The target is the sulfur carrier protein ThiS from Gammaproteobacteria: MSRKTILLNGKPLKTDCKFLSEAIKEFIPSDRPYAIELNGIIIPRSDHLKTIITENDKIEIISAVGGG

The starting design is a minibinder of 86 residues: PSALGRRVIAAAKPLFRELLDEYAKKFEEEKNSEDFSEDDLLDEFAMSAQKILQAHLAQVPDDPEAREELFKVSREFLAEFIAILQ

Modelled complex:
Amino acid sequence: MSRKTILLNGKPLKTDCKFLSEAIKEFIPSDRPYAIELNGIIIPRSDHLKTIITENDKIEIISAVGGG
Amino acid sequence: PSALGRRVIAAAKPLFRELLDEYAKKFEEEKNSEDFSEDDLLDEFAMSAQKILQAHLAQVPDDPEAREELFKVSREFLAEFIAILQ
Repeated sequence: MSRKTILLNGKPLKTDCKFLSEAIKEFIPSDRPYAIELNGIIIPRSDHLKTIITENDKIEIISAVGGG
Repeated sequence: PSALGRRVIAAAKPLFRELLDEYAKKFEEEKNSEDFSEDDLLDEFAMSAQKILQAHLAQVPDDPEAREELFKVSREFLAEFIAILQ
């Protein structure tokens, strides 16, 4: 598959992944809630597996950073 | 941001706060139910917050600083709700 560069939480990342779910897998928390914004659009979790990522996509992983 | 941009940002913040308060209450009311889904509730909140965001972005199409601040504010409220769910 073609390699592409995406911007993940403000940092460039080179990836061969086709789908959003694959591209974020190593960066999302395993046991805590999070949300995903792709190019300014919230992508609900049910859509992560079918969302295709492309060159220069901007992805924000939103999670809680502090303790509650 | 422009004077208009500042007004648009200021108008958006209480709407995000109201939405967050509503969903915090929904979480407290529903969290012990057997059919409760955190992911579903978070998706509902996030999609509702996106509607607020898009309505305000539409008011400042030519103000990149205001648009960036609106995205930042939206993410901050989303992160705050995520913290509530934890």

The site on ThiS centres on strand residues A35, E37 and I62, bordered by loops carrying R32 to Y34, G40 to P44, and S63 and A64, with R45 in a helix. The binder's helix 2 lies along the target from I41 to R45, while its helix 3 crosses the strands towards P33. All structures and binding outcomes here are computational predictions, and none comes from an assay. Each step makes one or more swaps in the working design, meaning the best binder so far.

The first step is D39E+Q50M+A83W. In helix 2, D39 forms a salt bridge with target R45, and Q50 rests on target I41 and I42, hydrogen bonding to the I42 backbone. In helix 3, A83 grazes target A64. The predicted effect on affinity is detrimental, and the swaps are dropped. E39 keeps the bridge and W83 lies against A64, but methionine cannot replace the glutamine's hydrogen bond, a plausible source of the loss.

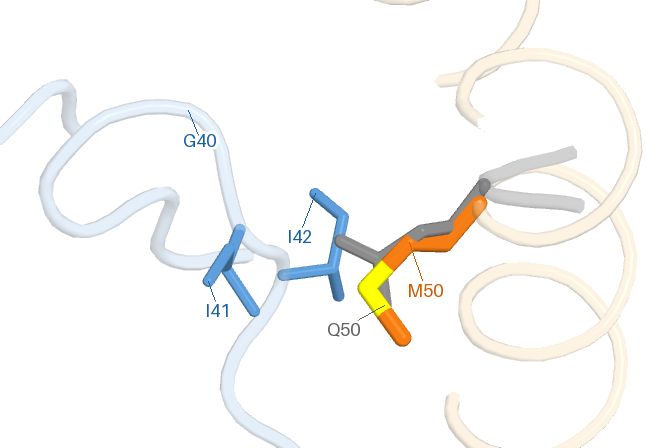
Q50M beside target G40, I41 and I42, with the old side chain gray, the new one orange and target residues blue. Each close-up shows one of several predicted models, with close polar atoms joined by dashes; the text goes by what most predictions agree on, which may be fewer bonds.

F71M+R75I+A83M alters helix 3, where F71 covers target G40, R75 pairs with target E37 and leans on I62, and A83 borders target A64. This binder is expected to bind more loosely and is set aside. M71 still covers G40 and M83 reaches target A64 and G66, but I75 puts hydrocarbon against the E37 carboxylate. A new hydrogen bond from binder S74 to E37 may be poor compensation for the salt bridge.

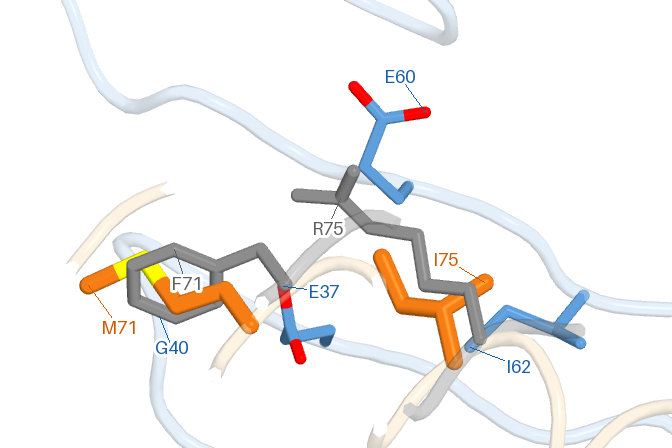
R75I and F71M with target E37, G40, E60 and I62.

D39G+D43E+A79L changes two partners of target R45: D39 meets its charge, while D43 bonds to its backbone and touches P44. A79 skims target I62 to A64. Against the working design, the computed result is worse, so nothing is kept. E43 takes over the salt bridge and L79 meets I62, but binder I82 leaves target P33 and Y34. The leucine may displace helix 3, or the glycine may loosen helix 2.

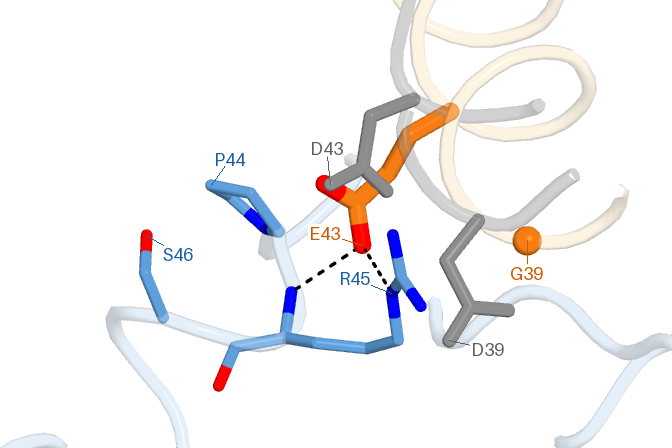
D43E and D39G with target P44, R45 and S46.

In L42Q+F71L+L85R, the original residues respectively brush target P33 and Y34, cover G40, and rest on P33. After these swaps, the binder is predicted to hold the target more loosely, and they are discarded. Q42 bonds to the Y34 backbone and L71 stays on G40, but R85 finds no steady partner, and binder Q86 also leaves P33. Uncovering that proline may outweigh the hydrogen bonds gained.

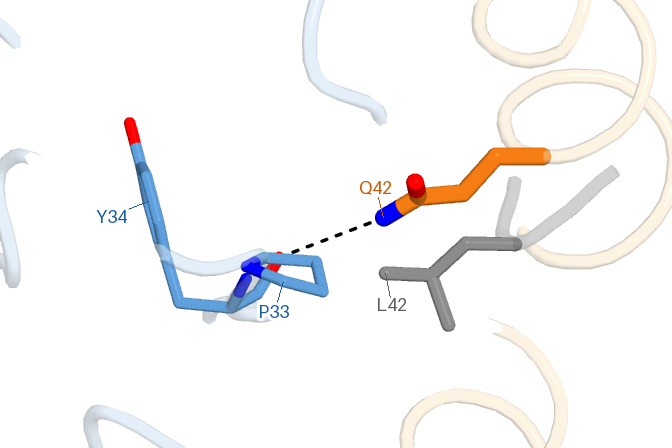
L42Q with target P33 and Y34.

D43E alone lengthens the acid that touches target P44 and bonds to the R45 backbone. Modelled in complex, the variant seems no different as a binder and is not adopted. E43 retains P44 but loses the hydrogen bond, and binder M47 slips off P44, suggesting some tolerance at this edge.

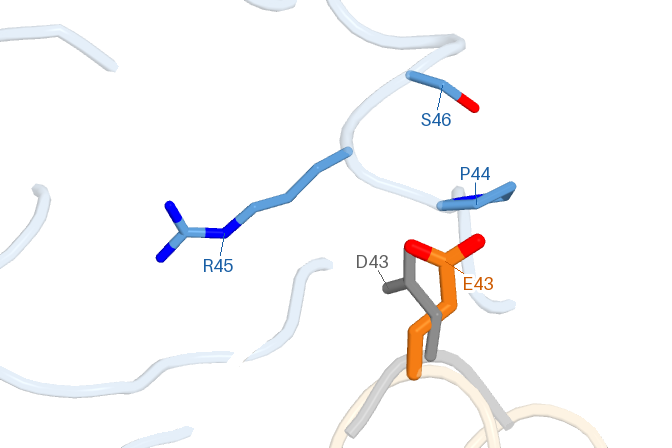
D43E with target P44, R45 and S46.

R75Y+A79L+Q86M replaces the partner of target E37, the alanine near target I62, and the terminal glutamine, which lies on target R32 and P33 and hydrogen bonds to R32. In a word, the prediction is worse, and the working design stands. Y75 keeps only I62, L79 makes scant contact, and M86 packs without the hydrogen bond. The missing salt bridge is again a suspect, though it is not tested alone.

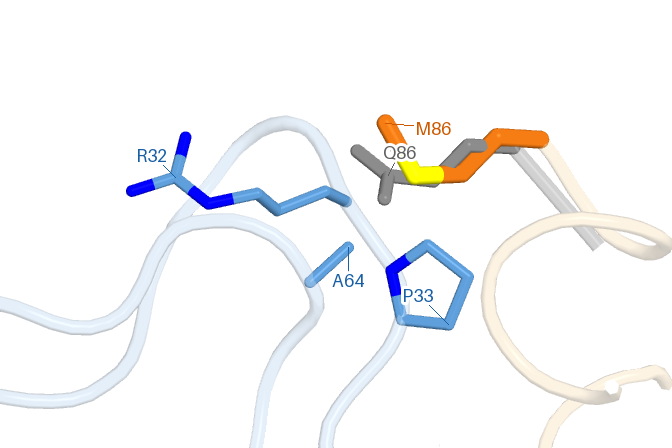
Q86M with target R32, P33 and A64.

L53I reshapes a helix 2 residue that only just reaches target G40. No effect on affinity is expected, and leucine stays. I53 has no lasting contact, as suits a peripheral position. Binder Q86 also loses its hydrogen bond to target R32, which suggests that this bond contributes little.

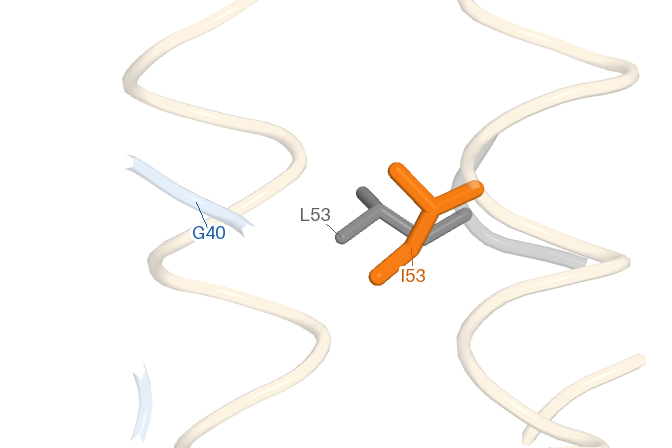
L53I with target G40.

Q86Y puts an aromatic ring in place of the glutamine on target R32 and P33. The resulting binder is predicted to bind more loosely, and the swap is dropped. Y86 still hydrogen bonds to R32 but trades P33 for target A64, so the ring may fit this loop less well than a slender amide.

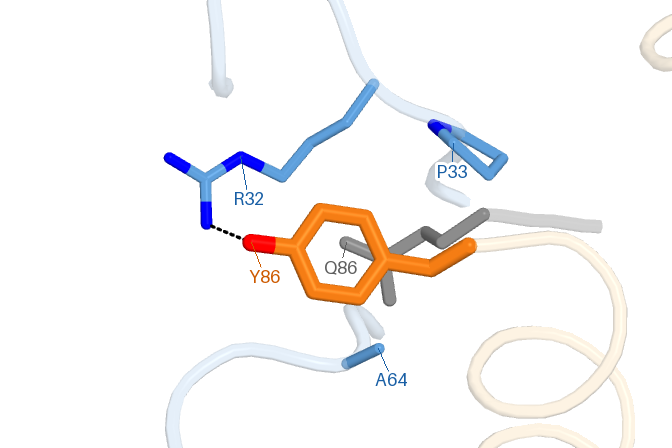
Q86Y with target R32, P33 and A64.

Y23F+F71H+E80R combines the residue over target G40 with Y23 in helix 1 and E80 in helix 3, neither of which engages ThiS steadily. Compared with the working design, it is computed to be equivalent and is not retained. F23 and R80 remain uninvolved, and H71 covers G40. Glycine leaves its backbone exposed, and either flat ring can apparently lie there.

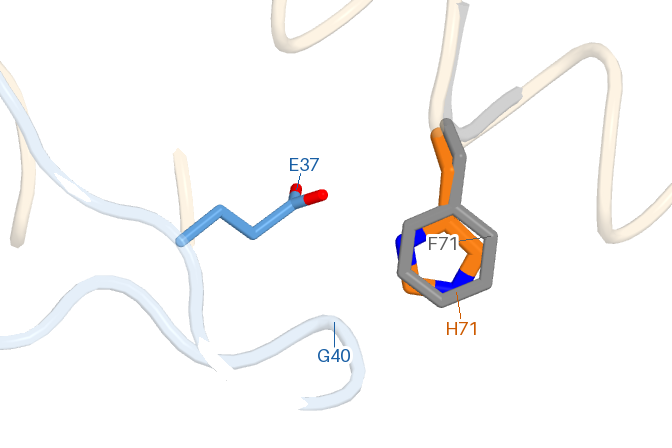
F71H with target E37 and G40.

L78N changes a helix 3 leucine seated on target A35 and I62. After this swap, the modelled binder holds on far more loosely, and leucine is restored. N78 loses both contacts and touches target I42 instead. The likely cost is that of placing a polar amide over a nonpolar patch, where it gives up water without finding good hydrogen bond partners.

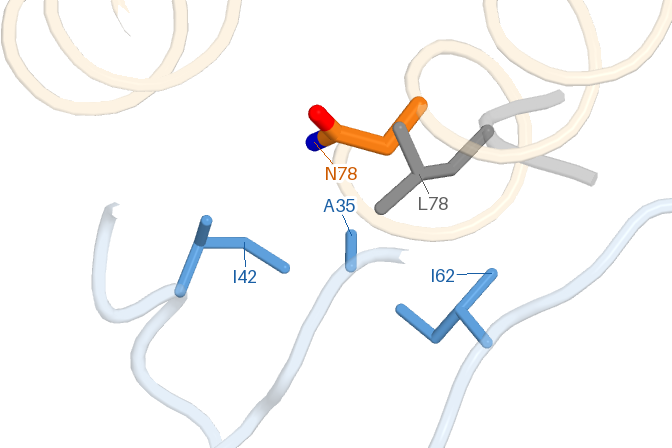
L78N with target A35, I42 and I62.

V8T+D39E+F71H involves a helix 1 valine outside the interface and the partners of target R45 and G40. In the modelled complex, the variant seems neither stronger nor weaker, leaving the working design unchanged. T8 stays out of contact, E39 preserves the salt bridge and H71 sits on G40, consistent with conservative replacements.

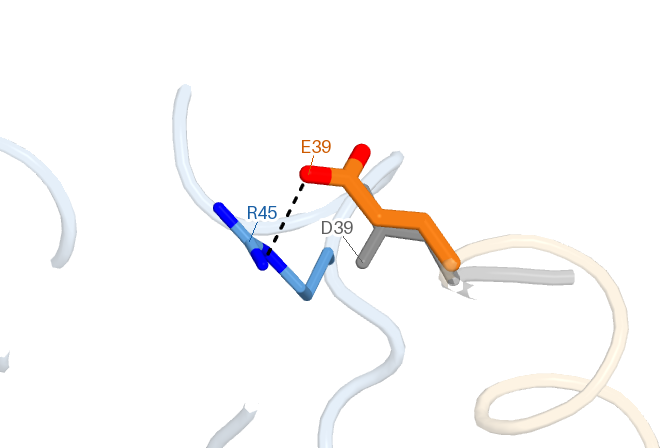
D39E with target R45.

Q86F returns to the glutamine that lies on target P33 and bonds to R32. The predicted verdict is simply worse, and glutamine remains. F86 touches both residues without a hydrogen bond. Since tyrosine keeps such a bond and also fares worse, aromatic bulk is the likelier common cause.

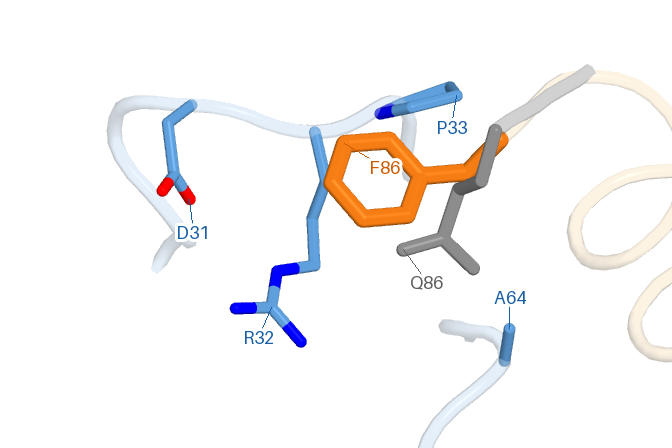
Q86F with target D31, R32, P33 and A64.

D43I+Q50I+L85E replaces the side chains that bond to the target backbone at R45 and I42, along with the leucine on target P33. The predicted effect on affinity is severely detrimental, and all are rejected. The variant cannot be placed reliably on ThiS, so its contacts are unknown. Isoleucine side chains cannot hydrogen bond and glutamate is a poor cover for proline, but the blame cannot be apportioned.

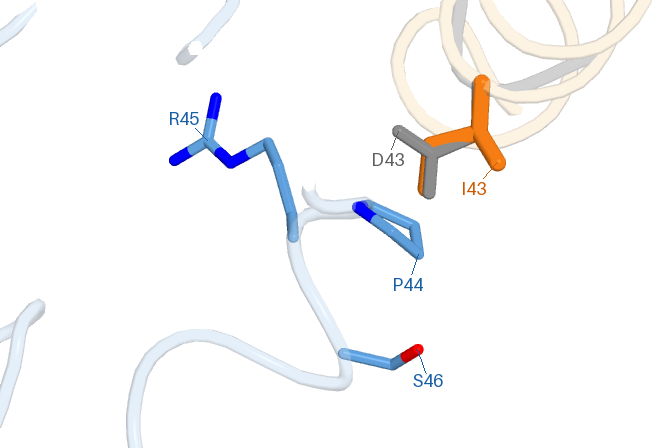
D43I, laid onto the earlier design's pose, with target P44, R45 and S46.

I82S shrinks a helix 3 residue in contact with target P33, Y34, I62, S63 and A64. This binder is predicted to bind more tightly and becomes the working design. S82 hydrogen bonds to the backbones of P33 and A64 and touches S63. The gap between these loops offers polar backbone groups, which a small hydroxyl probably satisfies better than hydrocarbon does. The gain comes although binder L78 leaves target A35 and Q86 loses its bond to target R32.

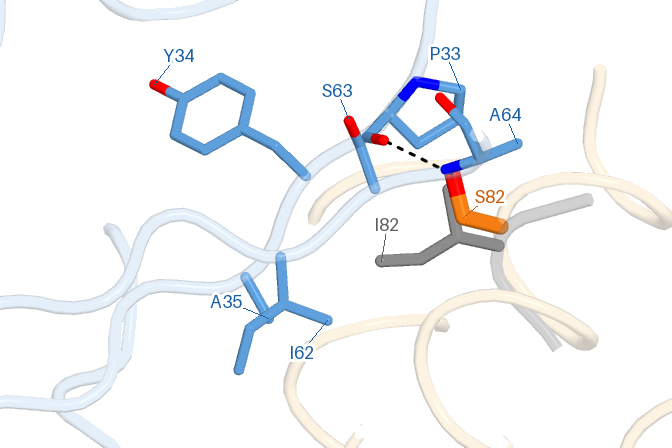
I82S with target P33, Y34, A35, I62, S63 and A64.

In M47S+Q50N+F71R, the old residues respectively rest on target P44, bond to the I42 backbone while touching I41, and cover G40. Against the new working design, the computed result is far worse, and none is kept. S47 loses steady contact, N50 keeps the bond but not I41, and R71 remains on G40. Binder S82 also loses its bond to target P33. Shorter side chains may leave helix 2 underpacked, though the arginine could contribute.

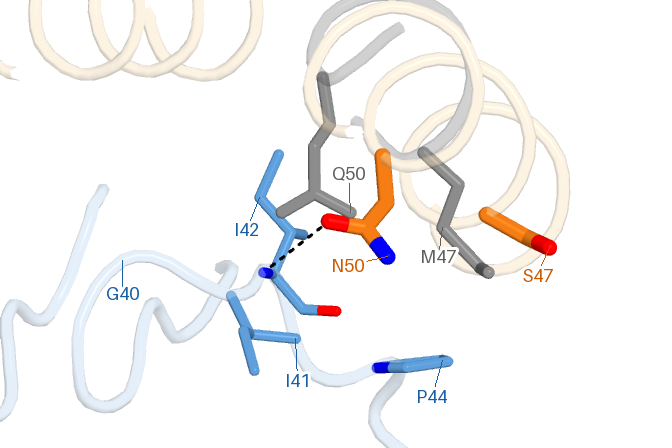
Q50N and M47S with target G40, I41, I42 and P44.

D39A+S74Q+A83G changes the acid paired with target R45, a helix 3 serine with no steady partner, and the alanine grazing target A64. After these swaps, the binder is expected to hold on more tightly, and all three are carried forward. A39 touches R45 without a salt bridge, Q74 brushes target E37 and I42, and G83 remains marginal, while binder S82 settles against A64. These modest changes do not clearly explain the gain, but the bridge appears dispensable.

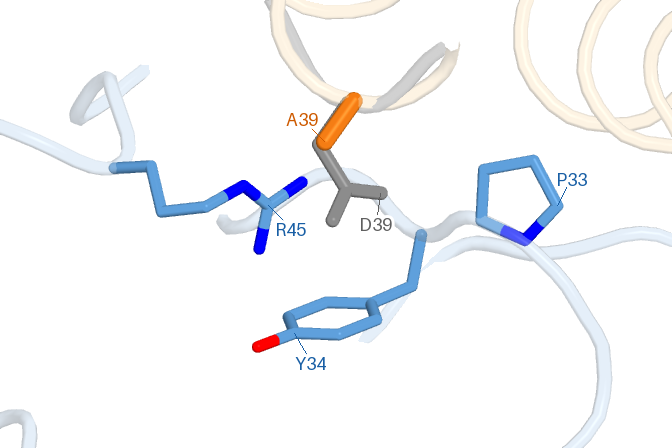
D39A with target P33, Y34 and R45.

K31R exchanges basic residues at a helix 1 position with no regular target contact. Modelled with ThiS, the variant seems just as good a binder, and lysine stays. R31 is likewise uninvolved, presumably the reason nothing changes.

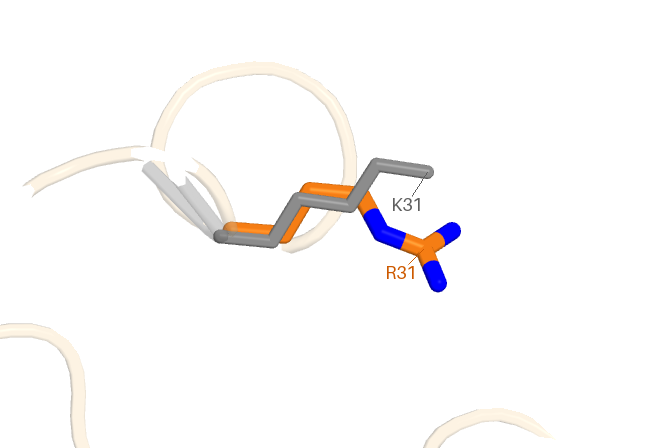
K31R, with no target residue near enough to draw.

L78I moves the branch point of the side chain resting on target I62. In a word, the prediction is better, and the swap joins the working design. I78 touches the same residue, so the contacts alone give no reason. Unlike asparagine, isoleucine keeps the position nonpolar, and its shape may fit more snugly than leucine's.

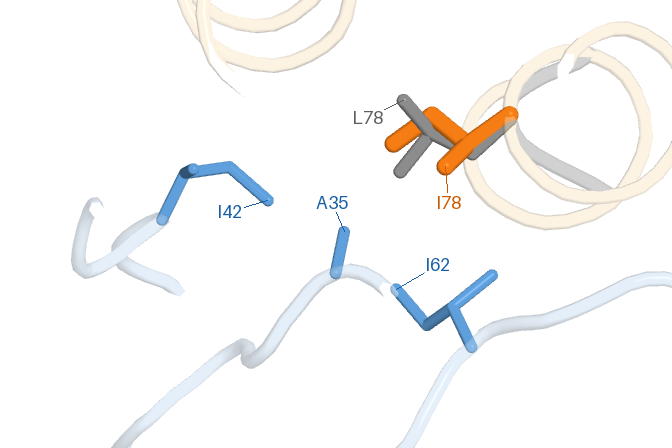
L78I with target A35, I42 and I62.

L42Q+A46V+Q86W alters binder L42, by now seated on target P33, Y34 and A35, together with A46 on target I42 and Q86 on target R32. The computed effect on affinity is strongly detrimental, and the swaps are dropped. Q42 bonds to the Y34 backbone, V46 keeps I42, and W86 bonds to the target's D31 backbone while spreading over R32, P33, A64 and G66. Binder S82, however, loses its backbone bonds. The large ring may pry it away, and the lost leucine packing may add to the cost.

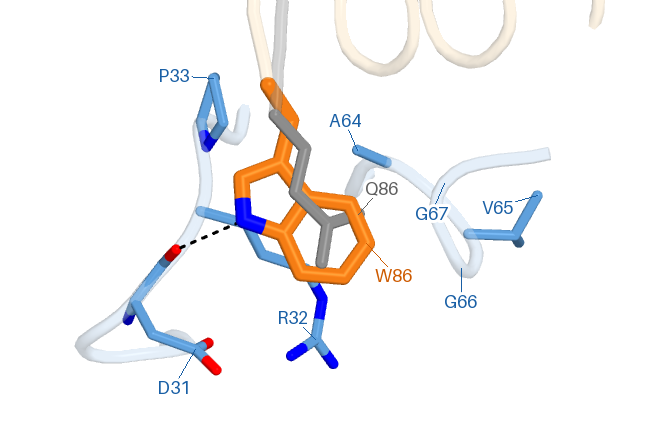
Q86W with target D31, R32, P33 and A64 to G67.

The best design overall carries D39A+S74Q+L78I+I82S+A83G and is predicted to bind far better than the start, through a confidently modelled interface: PSALGRRVIAAAKPLFRELLDEYAKKFEEEKNSEDFSEADLLDEFAMSAQKILQAHLAQVPDDPEAREELFKVQREFIAEFSGILQ

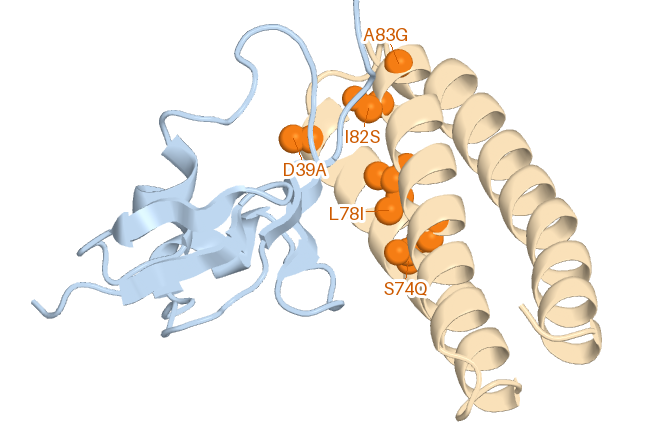
The final complex, with the target pale blue, the binder pale orange and side chains that differ from the start as orange spheres.

For ThiS, the predictions favor a binder whose helix 3 places a branched nonpolar residue at 78, preferably isoleucine, on target I62, and a serine at 82 between the target's P33 and A64 backbones. Single swaps support both. Combined swaps suggest keeping R75 opposite target E37 and L85 on target P33, while either phenylalanine or histidine at 71 can cover target G40.

Along helix 2, the favored design has L42 over target P33 to A35, A46 and M47 on target I42, and Q50 bonded to that residue's backbone. Either acid serves at binder position 43, and 39 needs no charge. The predictions disfavor a polar amide at 78, aromatic rings at 86, and combinations that strip helix 2 of its packing or its hydrogen bonds to the target backbone.